# Side chains at the interface of a minibinder and a CdiI domain protein

The starting design is a 74-residue minibinder that lays its first helix against a CdiI immunity protein domain-containing protein from Actinomycetes.

Target sequence: MTTWFRTYYEDENLWLYFEADDEGWATRHVEVRGTDARPVTAASLEEVLHLRDHADPSAMDRYERQYGVLADAPLDGWQTQPQAAEISAEEFEQLWADARRILGGPN

Starting design: MPDRERDYEMSPSLVFLFIRLRQLARGEDFSLEEFERIYERFEEFLKVASPEQAEDIEEALEYLADYIEENFLQ

Predicted starting complex, target first:
């Protein structure tokens, strides 16, 4: 069962959004700034695994500079994090699409 | 899912803190204030860390201290 949720990371004023599998791993991860909602992270597990398995280390560095760093540990206990709440799959998909469009850019 | 190599479980708060450190290592642009906040958070976690966590946290603190010295105190 897939779960979609958000938390707030106060130290950097970031909203964190996650799509997580039933083992607690993030399969997609979006972060936006709390001031203007500008995305800073939109990374997926499928892409990260593909790059680790089939591409050179420079490809991963470029990916992480462009799309951010995917959460790489289970997120069990996310419900205790600041402002944690479940969100709909539709809300997550909209955040993902907007963030990927902006971070992917014409360049 | 690929195996992760950690020997211990981490709270989400600590996971996010190590993610911020990894972003710094990839050339993420952080202000001095943000470095100092990350450093303080690692120090707070160190106070309640298991021995395995403490080893990882102390390495993170050492990296941050070296980075701050090289980039902000010169």
């Amino acid at each position: 069962m897939t779960t979609w949720f958000r938390t707030y990371y106060e130290d950097e004023n970031l909203w964190l959004y996650f799509e997580a599998d039933d083992e607690g791993w993030a399969t997609r991860h979006v972060e936006v700034r709390g001031t203007d909602a500008r995305p800073v992270t939109a990374a997926s597990l499928e892409e990260v695994l593909h790059l680790r398995d089939h591409a050179d280390p420079s490809a991963m560095d470029r990916y992480e500079r462009q799309y951010g760093v995917l959460a790489d540990a289970p997120l069990d206990g996310w419900q205790t994090q600041p402002q944690a709440a479940e969100i709909s799959a539709e809300e997550f998909e909209q955040l993902w699409a907007d963030a990927r469009r902006i971070l992917g850019g014409p360049n | 899912m690929p195996d992760r190599e950690r020997d211990y479980e981490m709270s989400p708060s600590l996971v996010f803190l190590f993610i911020r450190l990894r972003q710094l290592a990839r050339g993420e642009d952080f202000s001095l204030e943000e470095f100092e906040r990350i450093y303080e958070r690692f120090e707070e976690f160190l106070k309640v860390a298991s021995p395995e966590q403490a080893e990882d946290i102390e390495e993170a603190l050492e990296y941050l201290a070296d980075y701050i010295e090289e980039n902000f105190l010169q």

From that helix, Phe16 reaches the target's Tyr9, Leu16 and Phe18, while Ile19 rests on its Val69 and Ala71. Around them, binder Arg20, Arg22 and Arg26, with Arg41 from the second helix, form salt bridges to acidic target residues.

Every structure here is predicted, and every effect on binding is computed from those models, not measured. Each design is built from and compared with the best so far, called the reference.

## Arg4Phe, Pro12Gln and Arg22Val

Binder Arg4 touches target Trp25 and Asp72, Pro12 meets target Gly77 and Gln81, and Arg22 pairs with target Glu64 and Asp72. What happens when they become phenylalanine, glutamine and valine?

Computed binding goes down, and the binder cannot be placed reliably. Losing the Arg22 salt bridges may contribute, but the substitutions cannot be judged separately.

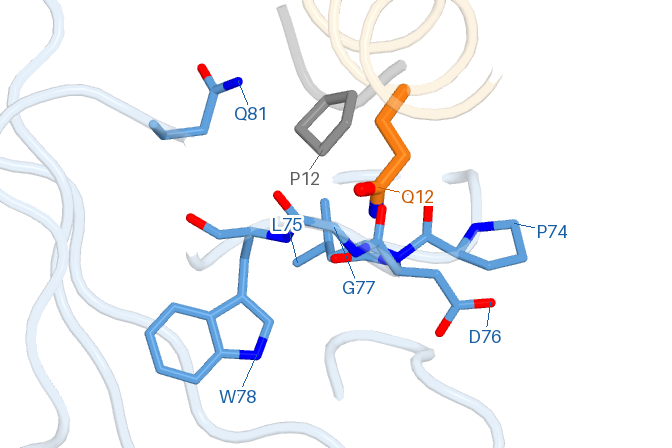
Pro12Gln overlaid on the reference pose, with the old side chain gray, the new one orange and target residues, including Gly77, Trp78 and Gln81, blue. Here and below, any dashes link polar atoms that lie close in one sampled model; the description keeps to bonds found in a majority of the models.

## Glu5Arg

Glu5, in the binder's opening loop, has no steady target partner. Does reversing its charge matter?

The substitution is predicted to improve binding, and this design becomes the reference. Arg5 finds no lasting partner either, although binder Met1 now touches target Leu49, and Pro12 reaches target Asp76. A positive charge may suit the largely acidic site, but no direct contact explains the gain.

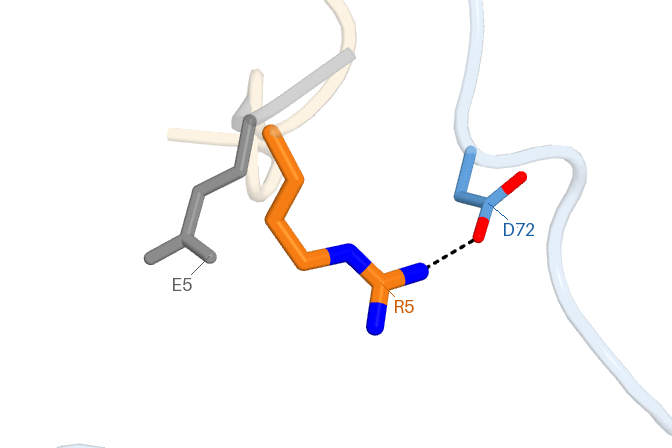
Glu5Arg with target Asp72.

## Phe16Lys and Arg22Lys

Can lysine stand in for both Phe16, which lies against target Tyr9, Leu16, Phe18 and Gln81, and Arg22, which pairs with target Glu64?

Predicted binding is far weaker, with no dependable pose. Position 22 keeps its charge, so burying a charge in the hydrophobic patch at position 16 is the likelier cost.

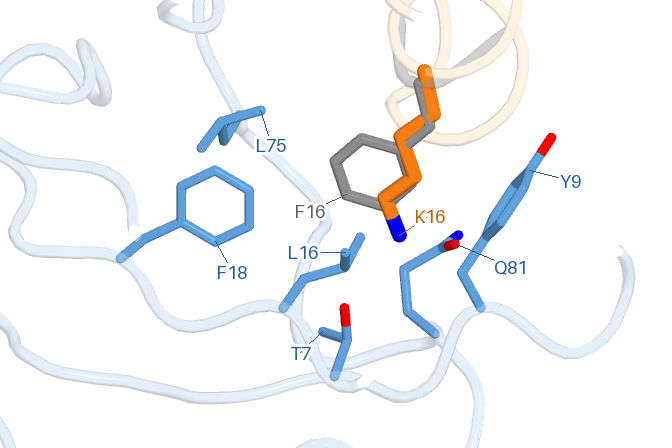
Phe16Lys overlaid on the reference pose, among target Tyr9, Leu16 and Phe18.

## Arg6Asp and Glu34Asn

Neither Arg6 in the binder's loop nor Glu34 in its second helix holds a steady contact in the reference. What follows from making them aspartate and asparagine?

The design comes out far behind in the prediction, and its placement is uncertain. The old contacts do not explain this, though Asp6 might be repelled by nearby target Asp72.

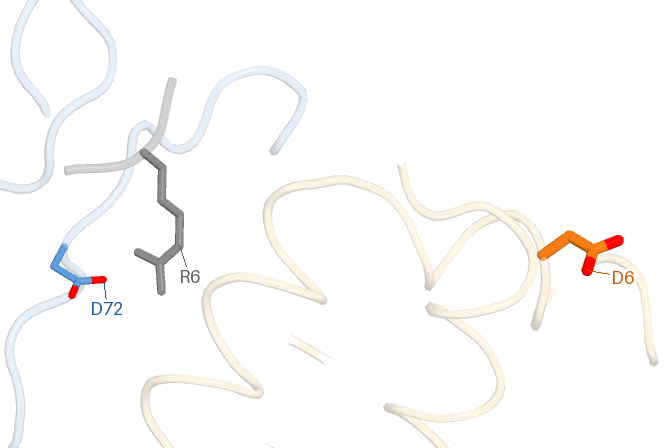
Arg6Asp overlaid on the reference pose, near target Asp72.

## Asp3Ala, Arg4Val and Arg41Pro

Binder Asp3 grazes target Arg52, while Arg4 and Arg41 form salt bridges to target Glu23 and Asp11. How do alanine, valine and proline fare in their places?

Computed binding drops steeply, and no clear pose emerges. The new side chains cannot make those salt bridges, and proline, lacking a backbone amide hydrogen, may also disrupt the second helix.

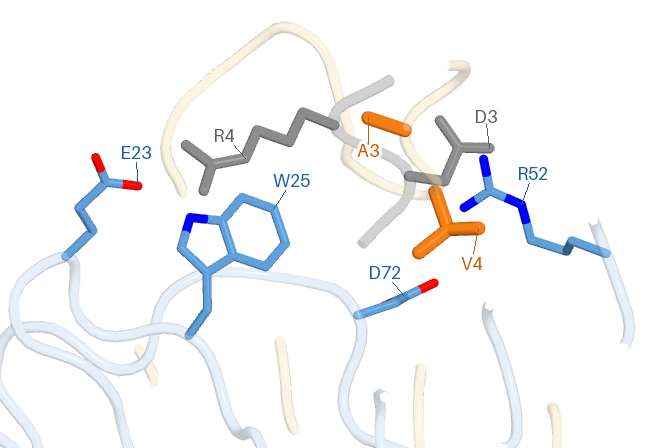
Arg4Val and Asp3Ala overlaid on the reference pose, with target Glu23, Trp25, Arg52 and Asp72.

## Ile19Val and Arg37Lys

Ile19 leans on target Val69 and Ala71, and Arg37 hydrogen-bonds to the backbone of target Asp11. What do their close relatives, valine and lysine, do here?

Together they are predicted to impair binding, leaving the binder's position unresolved. Valine is shorter and lysine has fewer ways to hydrogen-bond, so either could loosen the fit.

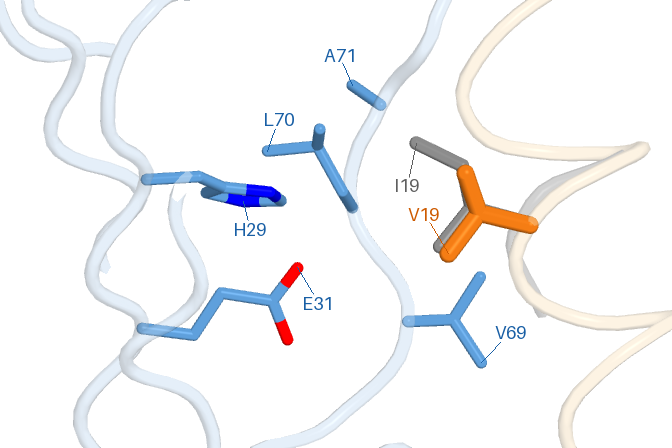
Ile19Val with target Val69, Leu70 and Ala71.

## Arg5Tyr and Arg20Tyr

Binder Arg5 has no regular partner, whereas Arg20 touches target Tyr9 and Glu12 and pairs with its Glu31. What if both become tyrosine?

The design is far inferior by the score, with no trustworthy placement. A plausible cause is that a neutral ring at position 20 cannot balance the target's neighbouring glutamates.

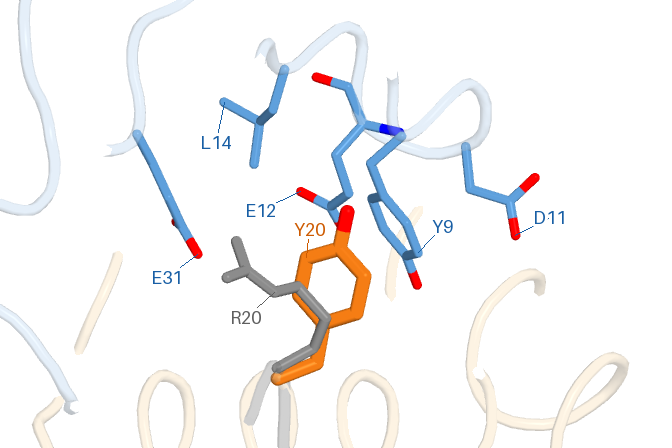
Arg20Tyr overlaid on the reference pose, near target Tyr9, Glu12 and Glu31.

## Arg5Glu and Phe16Val

The unpartnered Arg5 returns to glutamate, and Phe16, against target Tyr9, Leu16, Phe18 and Gln81, shrinks to valine. Which way does the prediction move?

Computed binding goes up sharply, and this design becomes the reference. Val16 keeps contact with target Tyr9 and Leu16, and the pose shifts. Glu5 pairs with target Arg52, and binder Arg6 and Glu9 meet target Ala73 and Pro74, while some binder Met1 and Pro12 contacts disappear.

Only Phe16Val separates this design from the start, so it earns the credit for the gain over that sequence. The smaller side chain probably lets the helix and loop settle more favorably.

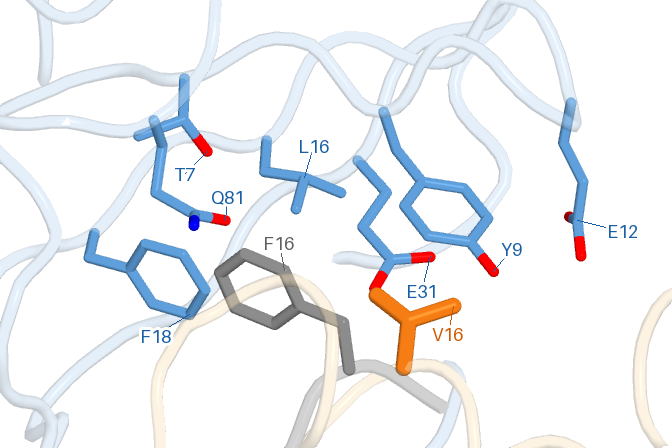
Phe16Val among target Tyr9, Leu16 and Phe18.

## Val16Tyr

Val16 sits against target Tyr9 and Leu16. How does an aromatic ring bearing a hydroxyl compare?

Predicted binding is weaker. Tyr16 additionally reaches target Glu12, Leu14 and Glu31, but binder Arg20 loses its salt bridge to that Glu31. The ring appears to crowd a useful charge pair, so touching more of the target need not help.

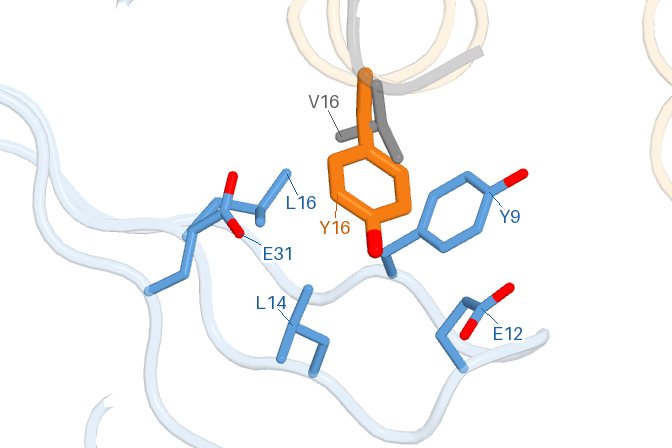
Val16Tyr with target Tyr9, Glu12, Leu14, Leu16 and Glu31.

## Glu5Lys, Arg22Lys and Arg37His

Binder Glu5 and Arg22 pair with target Arg52 and Glu64, and Arg37 rests on target Asp11. What comes of two lysines and a histidine, respectively?

This design comes out behind in the prediction. Lys22 keeps its salt bridge and His37 hydrogen-bonds to target Asp11, while Lys5 touches target Asp72 in place of the old pairing. That lost pairing may matter, as may the loss of arginine's broad charged tip at the other positions.

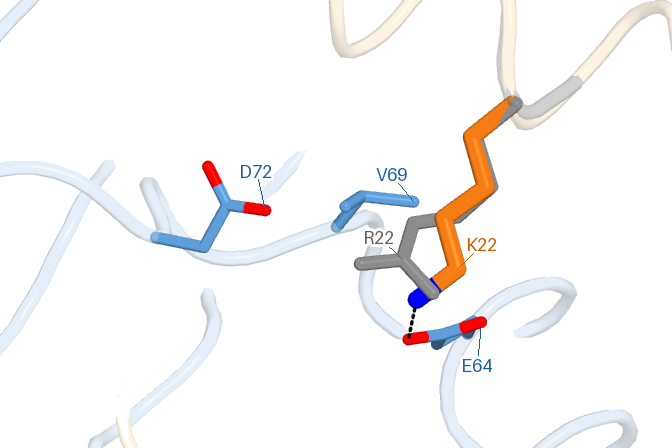
Arg22Lys with target Glu64, Val69 and Asp72.

## Arg6Ala, Tyr8Arg and Leu17Ala

Arg6 now holds target Asp72 by a salt bridge and a backbone hydrogen bond. Tyr8 only brushes target Ala73 and Pro74, as Leu17 does target Tyr9. What if they become alanine, arginine and alanine?

Computed binding falls a long way. Ala6 has no steady contact, Arg8 and Ala17 remain marginal, and binder Arg37 leaves target Asp11. Removing Arg6 is the likeliest cause, though it is not tested alone.

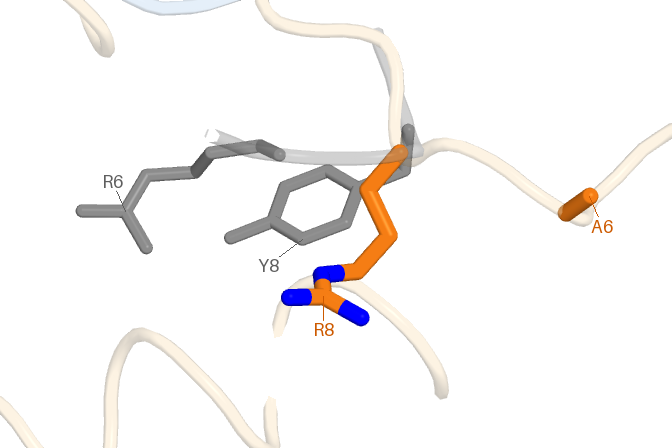
Arg6Ala and Tyr8Arg, with the old binder overlaid on the new pose and no target residue near enough to draw.

## Glu5Tyr, Met10Arg and Ile19Val

Glu5 pairs with target Arg52, and Ile19 touches target Val69. Met10 lies on the target's Ala73 and bonds backbone to backbone with its Pro74 and Asp76. How do tyrosine at 5, arginine at 10 and valine at 19 fare?

They are predicted to impair binding severely, and the complex has no well-defined arrangement. A lost salt bridge, a charge beside the paired backbones and reduced hydrophobic contact could each contribute.

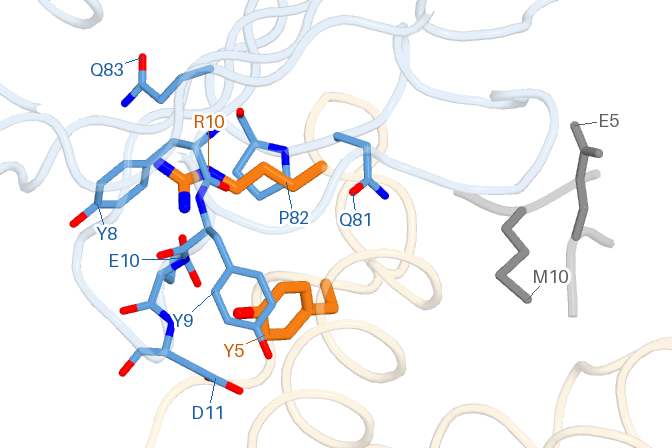
Glu5Tyr and Met10Arg overlaid on the reference pose, with target residues including Tyr9, Asp11 and Gln81.

## Pro12Phe and Ser13Val

Pro12 nestles against target Phe18, Trp78 and Gln81, and Ser13 hydrogen-bonds to that glutamine. What does a more hydrophobic pair, phenylalanine and valine, do?

Predicted binding is much weaker. Phe12 reaches further, to target Phe5 and Leu75, but Val13 loses the hydrogen bonds. The pose shifts, and binder Arg6 loses its salt bridge to target Asp72. The added bulk and lost polar bonds may together unseat the loop.

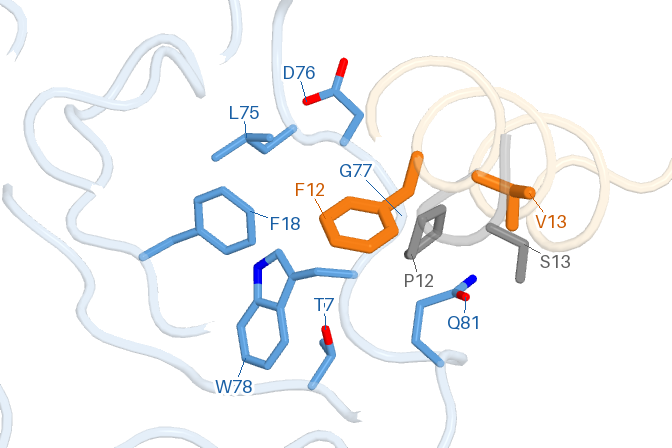
Pro12Phe and Ser13Val near target Phe18, Trp78 and Gln81, with the old binder overlaid on the new pose.

## Glu9Pro and Met10Ile

Glu9 touches target Pro74 and the like-charged Asp76, while Met10 bonds to their backbones and rests on target Ala73. Do proline and isoleucine change the picture?

Computed binding is about the same, and the reference stays. Pro9 and Ile10 preserve those contacts, suggesting that backbone pairing matters more here than the exact side chains. Removing the like charge brings no evident net gain.

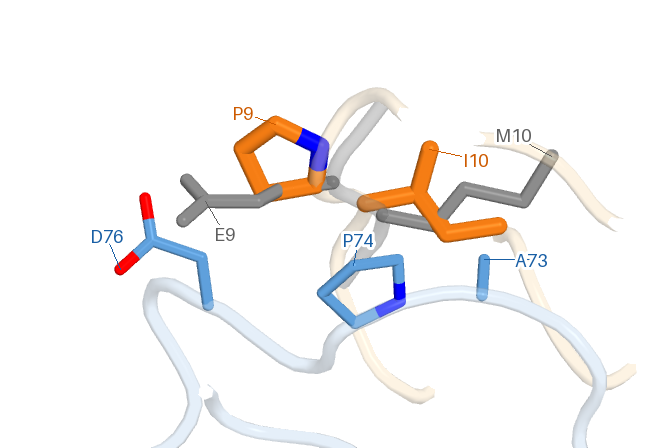
Met10Ile and Glu9Pro along target Ala73, Pro74 and Asp76.

## Arg22Glu

Arg22 lies against target Val69 and pairs with target Glu64. What does charge reversal do at this position?

The design is far inferior by the score, and no convincing pose is found. This substitution acts alone, most likely by turning attraction to target Glu64 into repulsion.

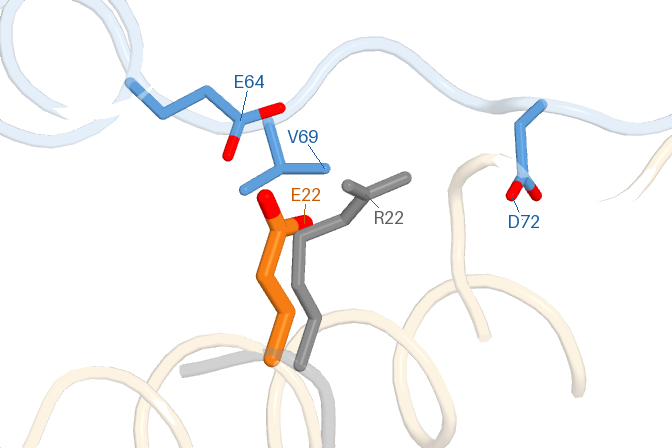
Arg22Glu overlaid on the reference pose, with target Glu64, Val69 and Asp72.

## Asp3Phe, Glu5Arg and Phe35Leu

Binder Asp3, in the loop, and Phe35, in the second helix, lack steady contacts, while Glu5 pairs with target Arg52. What happens with phenylalanine at 3, arginine at 5 and leucine at 35?

The design comes out ahead in the prediction and becomes the reference. Phe3 settles against target Leu45, Val48, Leu70 and Asp72. Arg5 lies on target Trp25 in place of the salt bridge, and Leu35 finds no target partner. Covering a further hydrophobic patch plausibly helps, but no substitution can take sole credit.

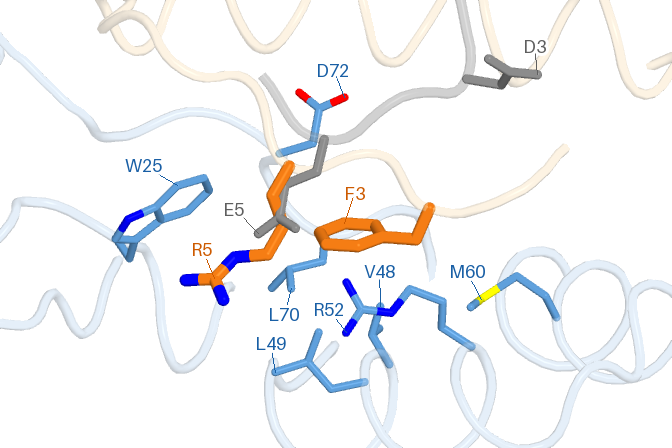
Asp3Phe and Glu5Arg near target Trp25, Val48, Arg52 and Leu70, with the old binder overlaid on the new pose.

## What this target wants from a binder

That last design is the best overall, with predicted binding far stronger than at the start. It carries Asp3Phe, Glu5Arg, Phe16Val and Phe35Leu.

Final design: MPFRRRDYEMSPSLVVLFIRLRQLARGEDFSLEELERIYERFEEFLKVASPEQAEDIEEALEYLADYIEENFLQ

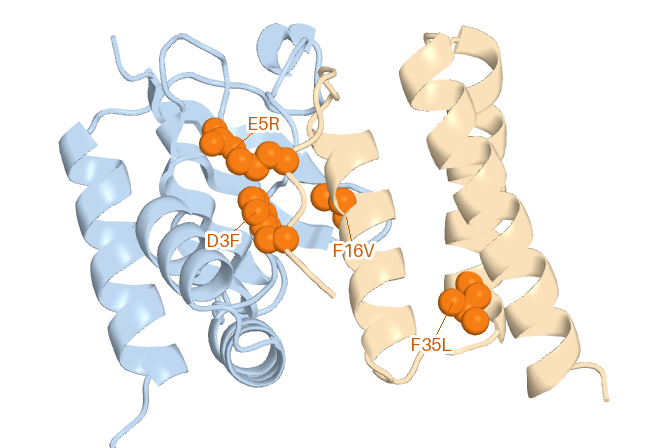
The whole final complex, with the target pale blue, the binder pale orange and side chains that differ from the start as orange spheres.

On the binder's first helix, the predictions most clearly favor a small hydrophobic residue at 16, facing target Tyr9 and Leu16, and a positive residue at 22, facing target Glu64. Grouped substitutions lend less direct support to compact Pro12, hydrogen-bonding Ser13 and hydrophobic Ile19. The same goes for Arg20 beside target Glu12 and Glu31, and for the second helix's Arg37 and Arg41 beside target Asp11.

In the binder's loop, they favor Arg6 against target Asp72, a backbone at 10 that pairs with target Pro74 and Asp76, and probably an aromatic residue at 3. Position 5 accommodates either glutamate or arginine, with different partners.

They disfavor large rings at 16 and negative charge at 22, and probably also charge at 16, an acid at 6, bulky hydrophobic residues at 12 and 13, and proline at 41. Extra contact appears to pay only when the surrounding salt bridges and hydrogen bonds largely survive.